Substitutions in a minibinder against a DUF2241 domain-containing protein

The binder covers a helical surface of a DUF2241 domain-containing protein from Alphaproteobacteria. Small alanine and valine side chains lie on this surface among serines and the longer side chains of arginine, glutamate and glutamine. The binder, a 91-residue miniprotein, meets it with side chains projecting from β-strands.

Target sequence: MSQRAHTAHEMISGMSPEPMDGTYVFVTTTDTELATVLTENALALYRETEGISLIIPVSVAAEAGFAVDQPMRCITLNVYSALDGVGLTAAVATELAAVGIPCNMVAAYNHDHVFVPETLLERALASLQVLQSRAQQGC

Starting binder sequence: GISESDIEVEFEKDEVTIEFENFGAEVTIEVERDGEYSSVDYVEFKDKDGNSYLAIIYVEYKYDKYDDDYYTDVTVYVVVNGKMKIFNFVN

Structure prediction before any mutation:
């Protein structure tokens, strides 16, 4: 019974990339009251020196007055990856770069999630499928 | 659909050209032959029915210790409608 993949090979071989429903944008604000309200719908929140950065649905961002000109889709890597594992992030970012795709990864407790421009979703999914296949072949 | 007969690989000294015969697409990938080397590139194309294909091509220039010589390994991954086919060419 496998619990967590530890090596890059294990994580990539089992990662089964799947697109999450919904379209998201990355936003930031110094308004702590607004950030608190936005948190109810946020996939992620990071407190930075410059303010509070969030990943929220496009509709929520638009209602709050944020720019929504960079819509993103989320791809979940369906493998339980160890936080101390090495190489998954590098492999994913390198693979997407090879096909001209910007990559923003969020390492959550259970899975890593990859955010890519909405218009490049299908290319990104195909690219990650190739990466997984290469790992399964021992590459 | 795509099959091996749709793919032509031309091995040259400093490059490899992969042609997708019936799809009107090709990509040329430089190969540096100063020690082992690897490179990757891609091309997108459509068939006559409008299906979108993504081809990702890995070119590896590898040393074979048993032959004491280098060889070029080309692997072509073609993805269409979420299904993948893999083709390998060696020179």
């Amino acid at each position: 019974m496998s619990q967590r993949a530890h090596t890059a090979h294990e994580m990539i071989s089992g990662m089964s990339p799947e697109p999450m429903d919904g379209t998201y944008v990355f936003v930031t604000t110094t308004d702590t009251e607004l950030a608190t309200v936005l948190t109810e719908n946020a996939l992620a929140l990071y407190r930075e020196t410059e303010g509070i950065s969030l990943i929220i649905p496009v509709s929520v961002a638009a209602e709050a007055g944020f720019a929504v000109d960079q819509p993103m889709r989320c791809i979940t890597l369906n493998v339980y990856s160890a936080l101390d594992g090495v190489g998954l992030t590098a492999a994913v970012a390198t693979e997407l770069a090879a096909v001209g795709i910007p990559c923003n990864m969020v390492a959550a407790y259970n899975h890593d999630h990859v955010f890519v421009p909405e218009t490049l979703l299908e290319r990104a999914l195909a690219s990650l499928q190739v990466l997984q296949s290469r790992a399964q072949q021992g590459c | 659909g795509i099959s091996e007969s749709d793919i032509e690989v031309e091995f040259e000294k400093d490059e490899v050209t992969i042609e997708f015969e019936n799809f009107g697409a090709e990509v040329t990938i430089e190969v540096e032959r100063d020690g082992e080397y690897s490179s990757v590139d891609y091309v997108e194309f459509k068939d006559k029915d409008g299906n979108s294909y993504l081809a990702i091509i890995y070119v590896e220039y590898k040393y074979d210790k048993y032959d004491d010589d280098y060889y070029t390994d080309v692997t072509v991954y073609v993805v269409v409608n979420g299904k993948m086919k893999i083709f390998n060419f060696v020179n």

All structures are predictions, and the binding outcomes are computed from them rather than measured. Each variant carries one substitution and is compared with the parent, meaning the best design up to that point. The starting binder is the first parent.

Y58E replaces a tyrosine on binder strand 5 that hydrogen-bonds to target E95 and rests against target R134. Predicted binding is reduced. The variant cannot be placed reliably on the target, so its contacts are unknown. Glutamate could in principle pair with the arginine, but it lacks the broad ring that lies along that side chain, which may account for the loss.

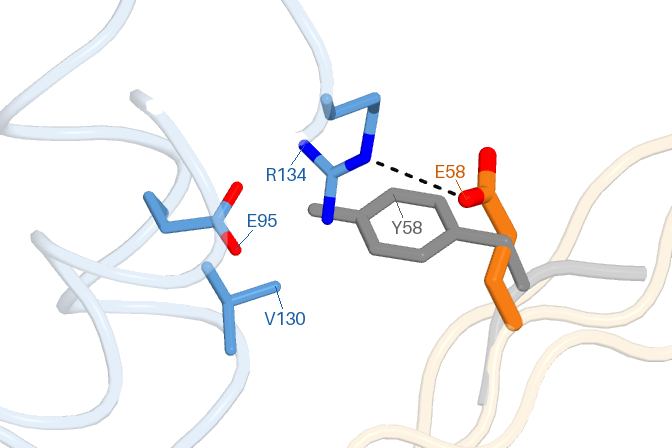
Y58E near target E95, V130 and R134, with the old side chain in gray, the new one in orange and target residues in blue. In every panel, a dashed line is a polar contact in that particular model; the discussion ignores those that don't recur across predictions.

On strand 4, Y42V changes a binder tyrosine that touches target A98, V99 and R123. The result is a large predicted loss, and no dependable model of the complex emerges. Valine suits a β-strand, but it is probably too short to span both the small nonpolar target residues and the arginine.

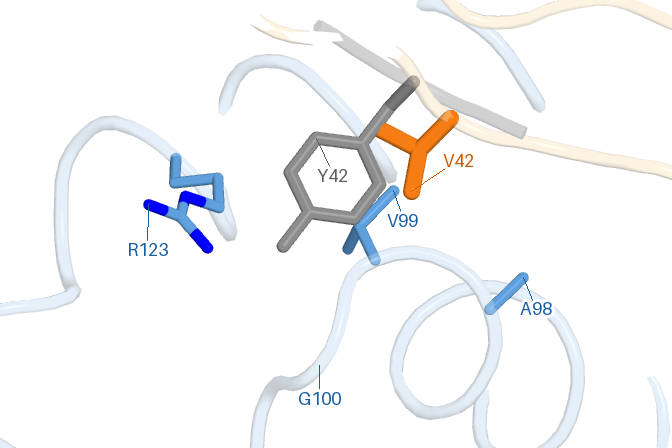
Binder substitution Y42V with target A98, V99, G100 and R123.

Binder E44, further along the same strand, forms a salt bridge with target R123, and E44G removes its side chain. Predicted binding is sharply reduced, and the binding geometry is uncertain. The missing charge pair is a likely cause, although glycine may also loosen the strand.

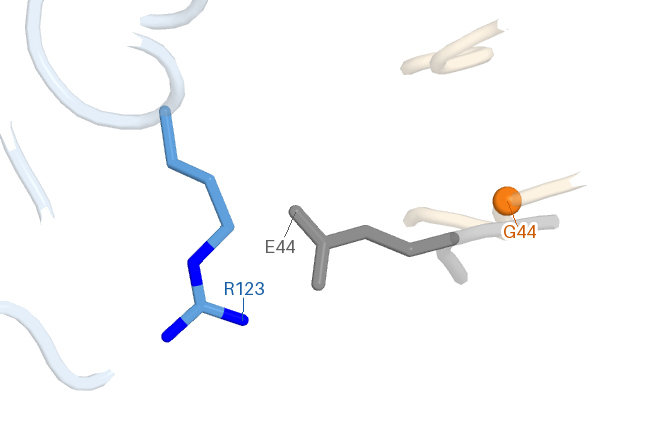
The E44G site and target R123.

E44H exchanges the same salt-bridging glutamate for histidine. This too gives a large predicted loss, with no trustworthy placement of the binder. Histidine retains a sizeable polar side chain without the flexibility of glycine, so the simplest reading of both variants is that target R123 favors a negatively charged partner here.

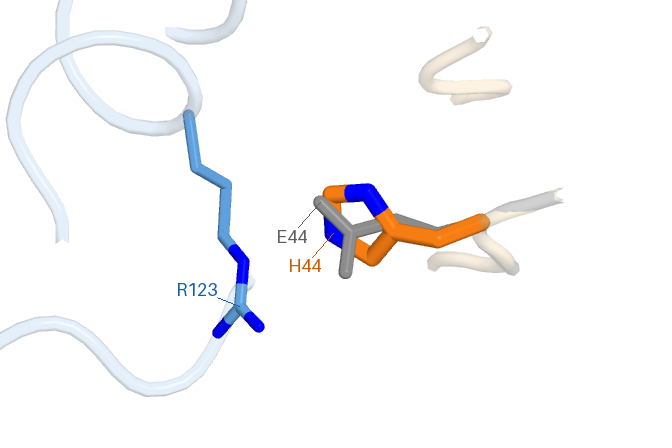
E44H beside target R123, with the variant superimposed on the parent's pose.

Y77W enlarges a ring on binder strand 6, where tyrosine lies against target V130 and R134 and hydrogen-bonds to R134 and Q137. Predicted binding is essentially unchanged, and the parent is retained. Tryptophan covers target V130, S133 and R134 but makes neither hydrogen bond. Its wider surface may compensate for them, or the ring packing may be what matters most.

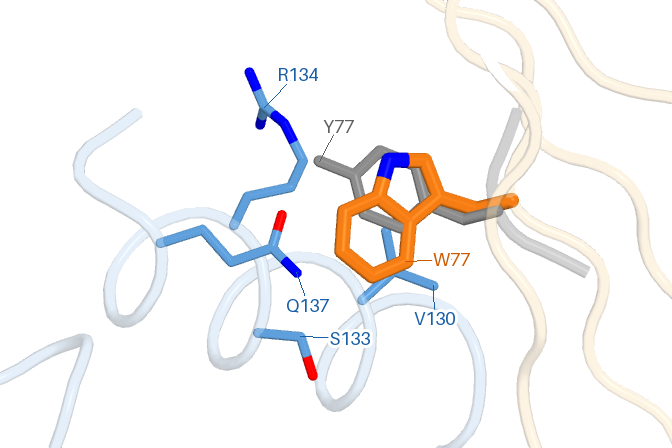
Y77W among target V130, S133, R134 and Q137.

Y58Q puts a neutral amide in place of the binder tyrosine that reaches target E95 and R134. There is a predicted loss, and the modelled complex is too uncertain for contacts to be read. Since glutamine and glutamate both fall short, negative charge alone is an unlikely explanation, and the absent ring is a more plausible one.

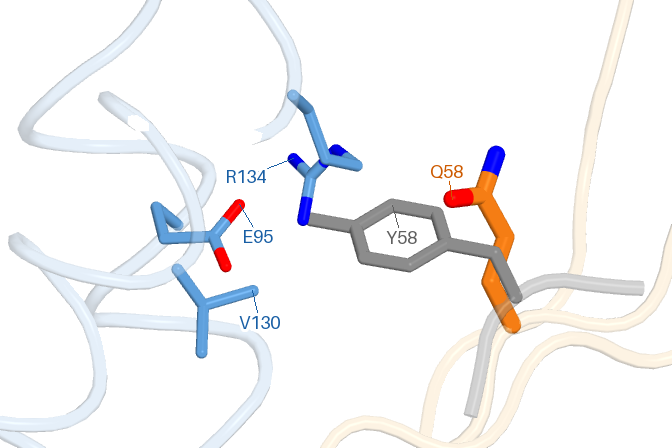
Y58Q shown with target E95, V130 and R134.

L54Y introduces an aromatic residue on binder strand 5, where leucine contacts target R123 and A126. Predicted binding is greatly improved, and this variant becomes the parent. The tyrosine keeps those contacts and extends to target E122, while binder I56 shifts its packing from target V99 to A126. A flat ring probably covers the small alanine and the hydrocarbon stem of the arginine more fully than a branched leucine does.

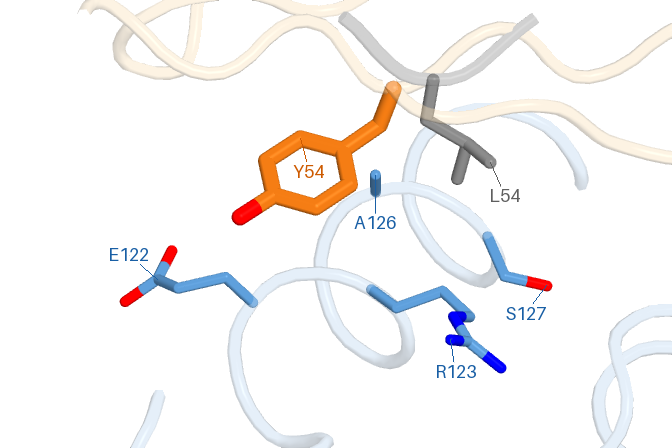
L54Y with target E122, R123, A126 and S127.

In the parent carrying Y54, I56Q makes a polar residue of the neighboring isoleucine on strand 5, which touches target A126, S127 and V130. The substitution brings a predicted gain and is carried forward. Glutamine hydrogen-bonds to target E95 and S127 while resting against V99 and V130. Binder Y54 trades its contact with target E122 for one with S127, and binder E44 loses a packing contact with target R123. The gain plausibly comes from giving polar target groups a partner that isoleucine cannot supply.

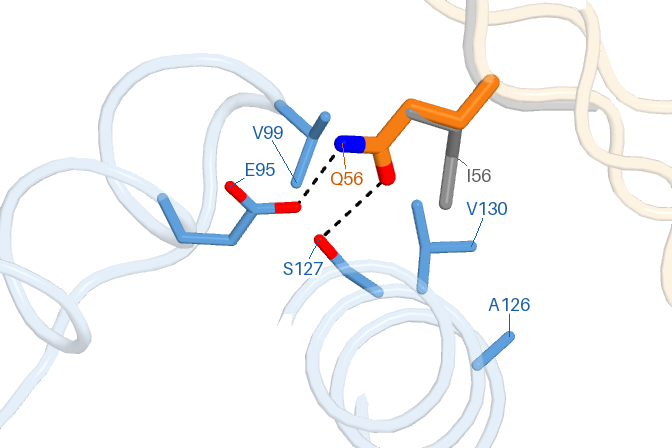
I56Q surrounded by target E95, V99, A126, S127 and V130.

Y54M substitutes a flexible nonpolar chain for the binder ring that now sits against target R123, A126 and S127. Predicted binding is strongly reduced. Methionine still touches A126 and S127 but no longer meets R123. Hydrophobic character alone therefore seems insufficient, in keeping with the earlier advantage of tyrosine over leucine.

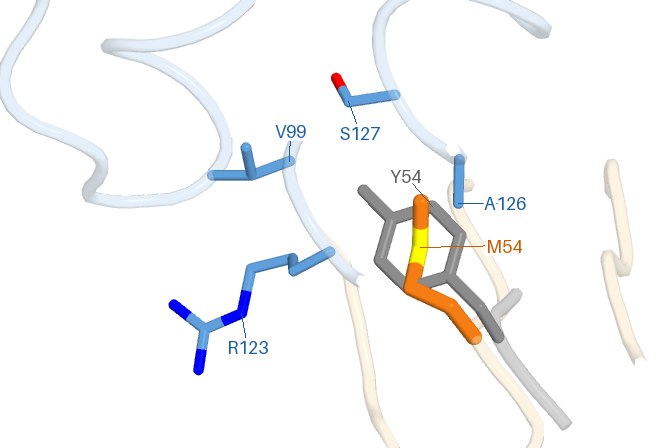
Y54M alongside target V99, R123, A126 and S127.

Y58E is next made in the parent containing Y54 and Q56, where binder Y58 hydrogen-bonds to target E95 and contacts V130 and R134. A large predicted loss follows. The glutamate forms a salt bridge with target R134 but sits close to the like charge of E95. Meanwhile R134 loses its salt bridge with binder E60 and its hydrogen bond with binder Y77, and binder Q56 loses its bond to target S127. The new charge pair appears to displace existing interactions instead of adding to them.

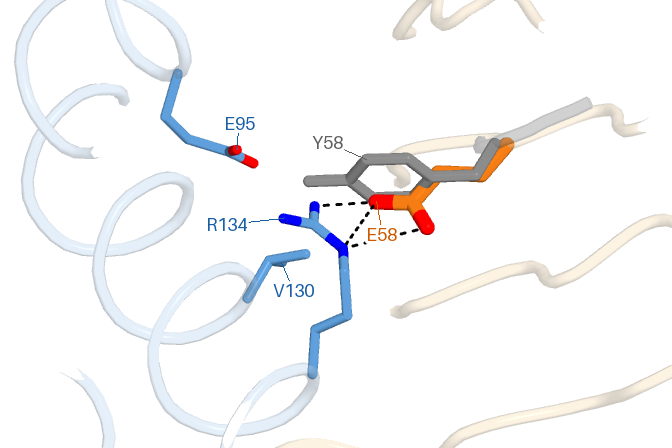
Y58E in the binder carrying Y54 and Q56, with target E95, V130 and R134.

With Y54R, a positive charge replaces the binder tyrosine lying on target R123, A126 and S127. Predicted binding is greatly reduced, and no credible bound arrangement is obtained. The aromatic ring is gone, as with methionine, and repulsion from target R123 may add to the cost.

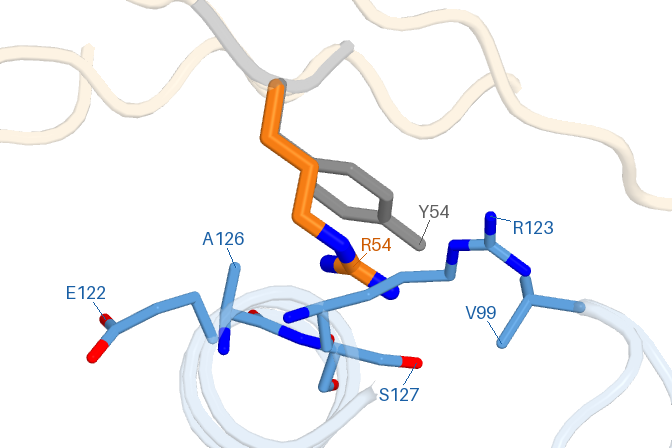
Y54R overlaid on the parent's pose, with target V99, E122, R123, A126 and S127.

Y54F removes only the hydroxyl from that same ring over target R123, A126 and S127. Predicted binding stays about level, so the parent keeps tyrosine. Phenylalanine preserves these contacts and adds target V99, and binder E44 again packs against target R123. Taken with the leucine, methionine and arginine results, this suggests that the ring is the useful feature and the hydroxyl is dispensable.

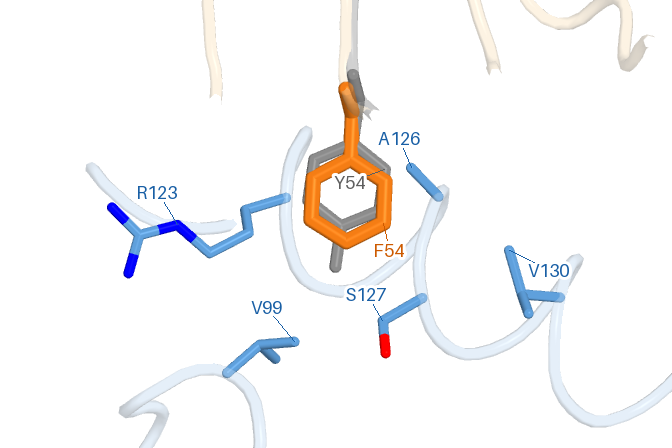
Y54F with target V99, R123, A126, S127 and V130.

Q56E converts an amide to a carboxylate at the binder position that hydrogen-bonds to target E95 and S127 and touches V99 and V130. There is no appreciable predicted gain or loss, and glutamine is kept. Glutamate maintains the S127 bond and the V130 contact but brings its charge near E95. Elsewhere, binder G82 gains a backbone hydrogen bond to target Q129, and binder Y58 loses contact with target V130. The bond to S127, common to glutamine and glutamate but impossible for isoleucine, may matter more than the bond to E95.

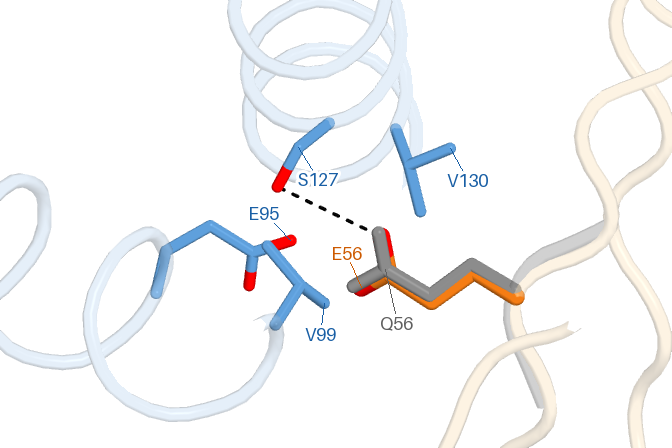
Q56E near target E95, V99, S127 and V130.

Y58D places a short acidic side chain where the binder tyrosine spans target E95, V130 and R134. Predicted binding is markedly reduced. Aspartate pairs with R134, but that arginine again loses its links to binder E60 and Y77, and binder Q56 no longer bonds to target S127. Renewed packing of binder E44 against target R123 does not make up the difference. The tyrosine ring may help hold R134 where its other partners can reach it.

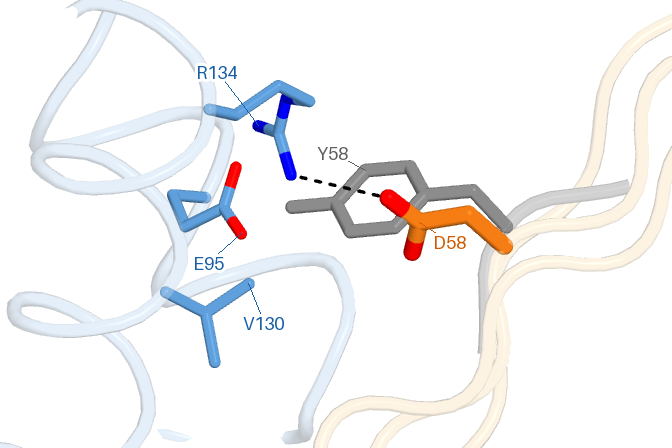
Y58D with target E95, V130 and R134.

V40M lengthens a side chain on binder strand 4 that touches target A98. Predicted binding is improved, and the variant becomes the parent. Methionine reaches target V99 as well as A98. Along the same strand, binder Y42 gains a hydrogen bond to the backbone of target V99, and binder E44 packs against target R123. Binder Y58 gives up its bond to target E95 and its contact with V130, so neither appears essential. Fuller coverage of the nonpolar patch, with a closer fit of strand 4, probably explains the gain.

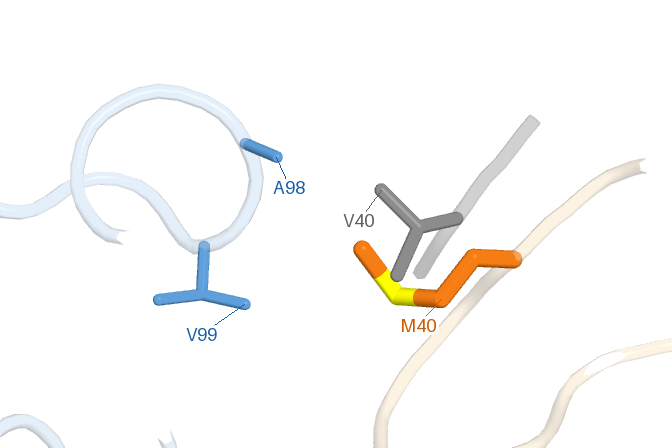
V40M beside target A98 and V99.

In the parent carrying M40, Y42M replaces a binder tyrosine that lies against target V99 and R123 and hydrogen-bonds to both, in the case of V99 through the backbone. The outcome is a predicted loss. Methionine maintains the packing on both residues but forms neither bond, which suggests that the tyrosine contributes through its hydroxyl, perhaps aided by the rigid ring that positions it.

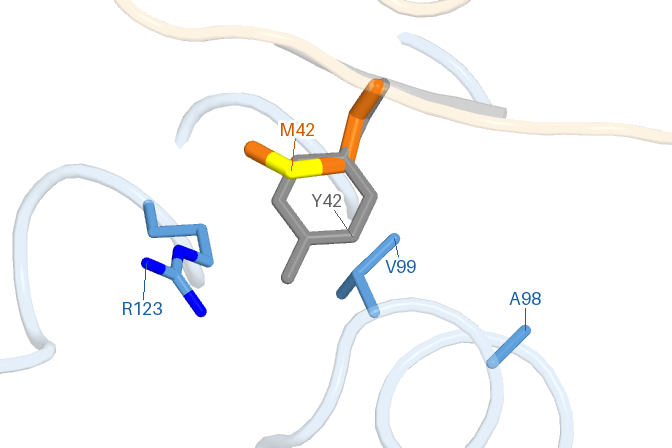
Y42M with target A98, V99 and R123.

Y77V puts a small branched residue in place of the binder tyrosine that covers target V130 and R134 and bonds to R134 and Q137. Predicted binding is steeply reduced, and the model leaves the binder's position unresolved. Because tryptophan is tolerated in an earlier parent without those hydrogen bonds, the loss of a large aromatic surface is the likelier cause.

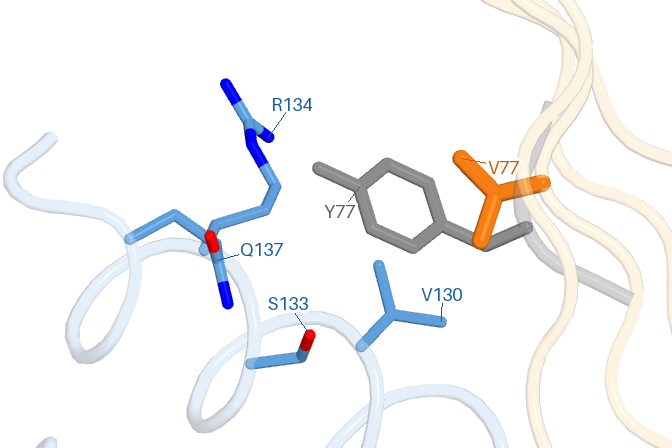
Y77V shown with target V130, S133, R134 and Q137.

The best design overall combines V40M, L54Y and I56Q. Its predicted binding is greatly improved over that of the starting binder, and its interface is modelled with confidence.

Final binder sequence: GISESDIEVEFEKDEVTIEFENFGAEVTIEVERDGEYSSMDYVEFKDKDGNSYYAQIYVEYKYDKYDDDYYTDVTVYVVVNGKMKIFNFVN

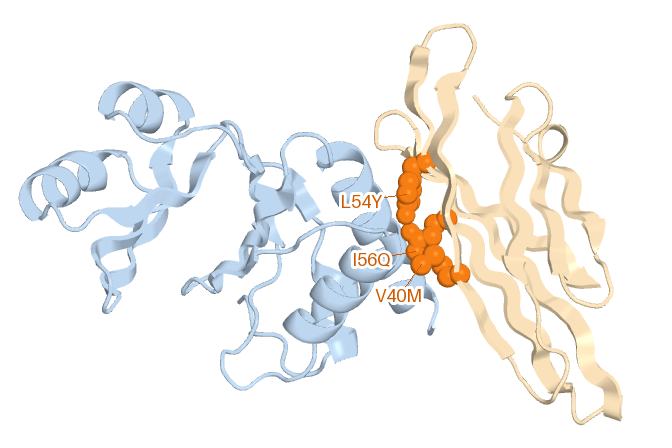
The whole final complex, with the target in pale blue, the binder in pale orange and the side chains changed by V40M, L54Y and I56Q as orange spheres.

Against this target, the predictions favor aromatic rings laid along the arginines R123 and R134, with an acidic partner beside each. Around target R123, this means tyrosine or phenylalanine at binder position 54, tyrosine with its hydrogen-bonding hydroxyl at 42, and glutamate at 44. Around target R134, it means tyrosine at binder position 58 and tyrosine or tryptophan at 77. Binder E60 supplies the salt bridge on that side, while binder V79 contacts target A126 and binder M84 contacts target Q129, V130 and S133, although no variant tests these positions.

Between the arginines, the predictions favor a residue at binder position 56 that can hydrogen-bond to target S127, with glutamine and glutamate performing similarly. At binder position 40 they favor methionine, long enough to cover target A98 and V99. They disfavor exchanging the interface rings for aliphatic, amide or charged side chains, and removing the acid at position 44. They also disfavor an acid at position 58, where a new salt bridge to target R134 comes at the expense of the contacts already surrounding that arginine.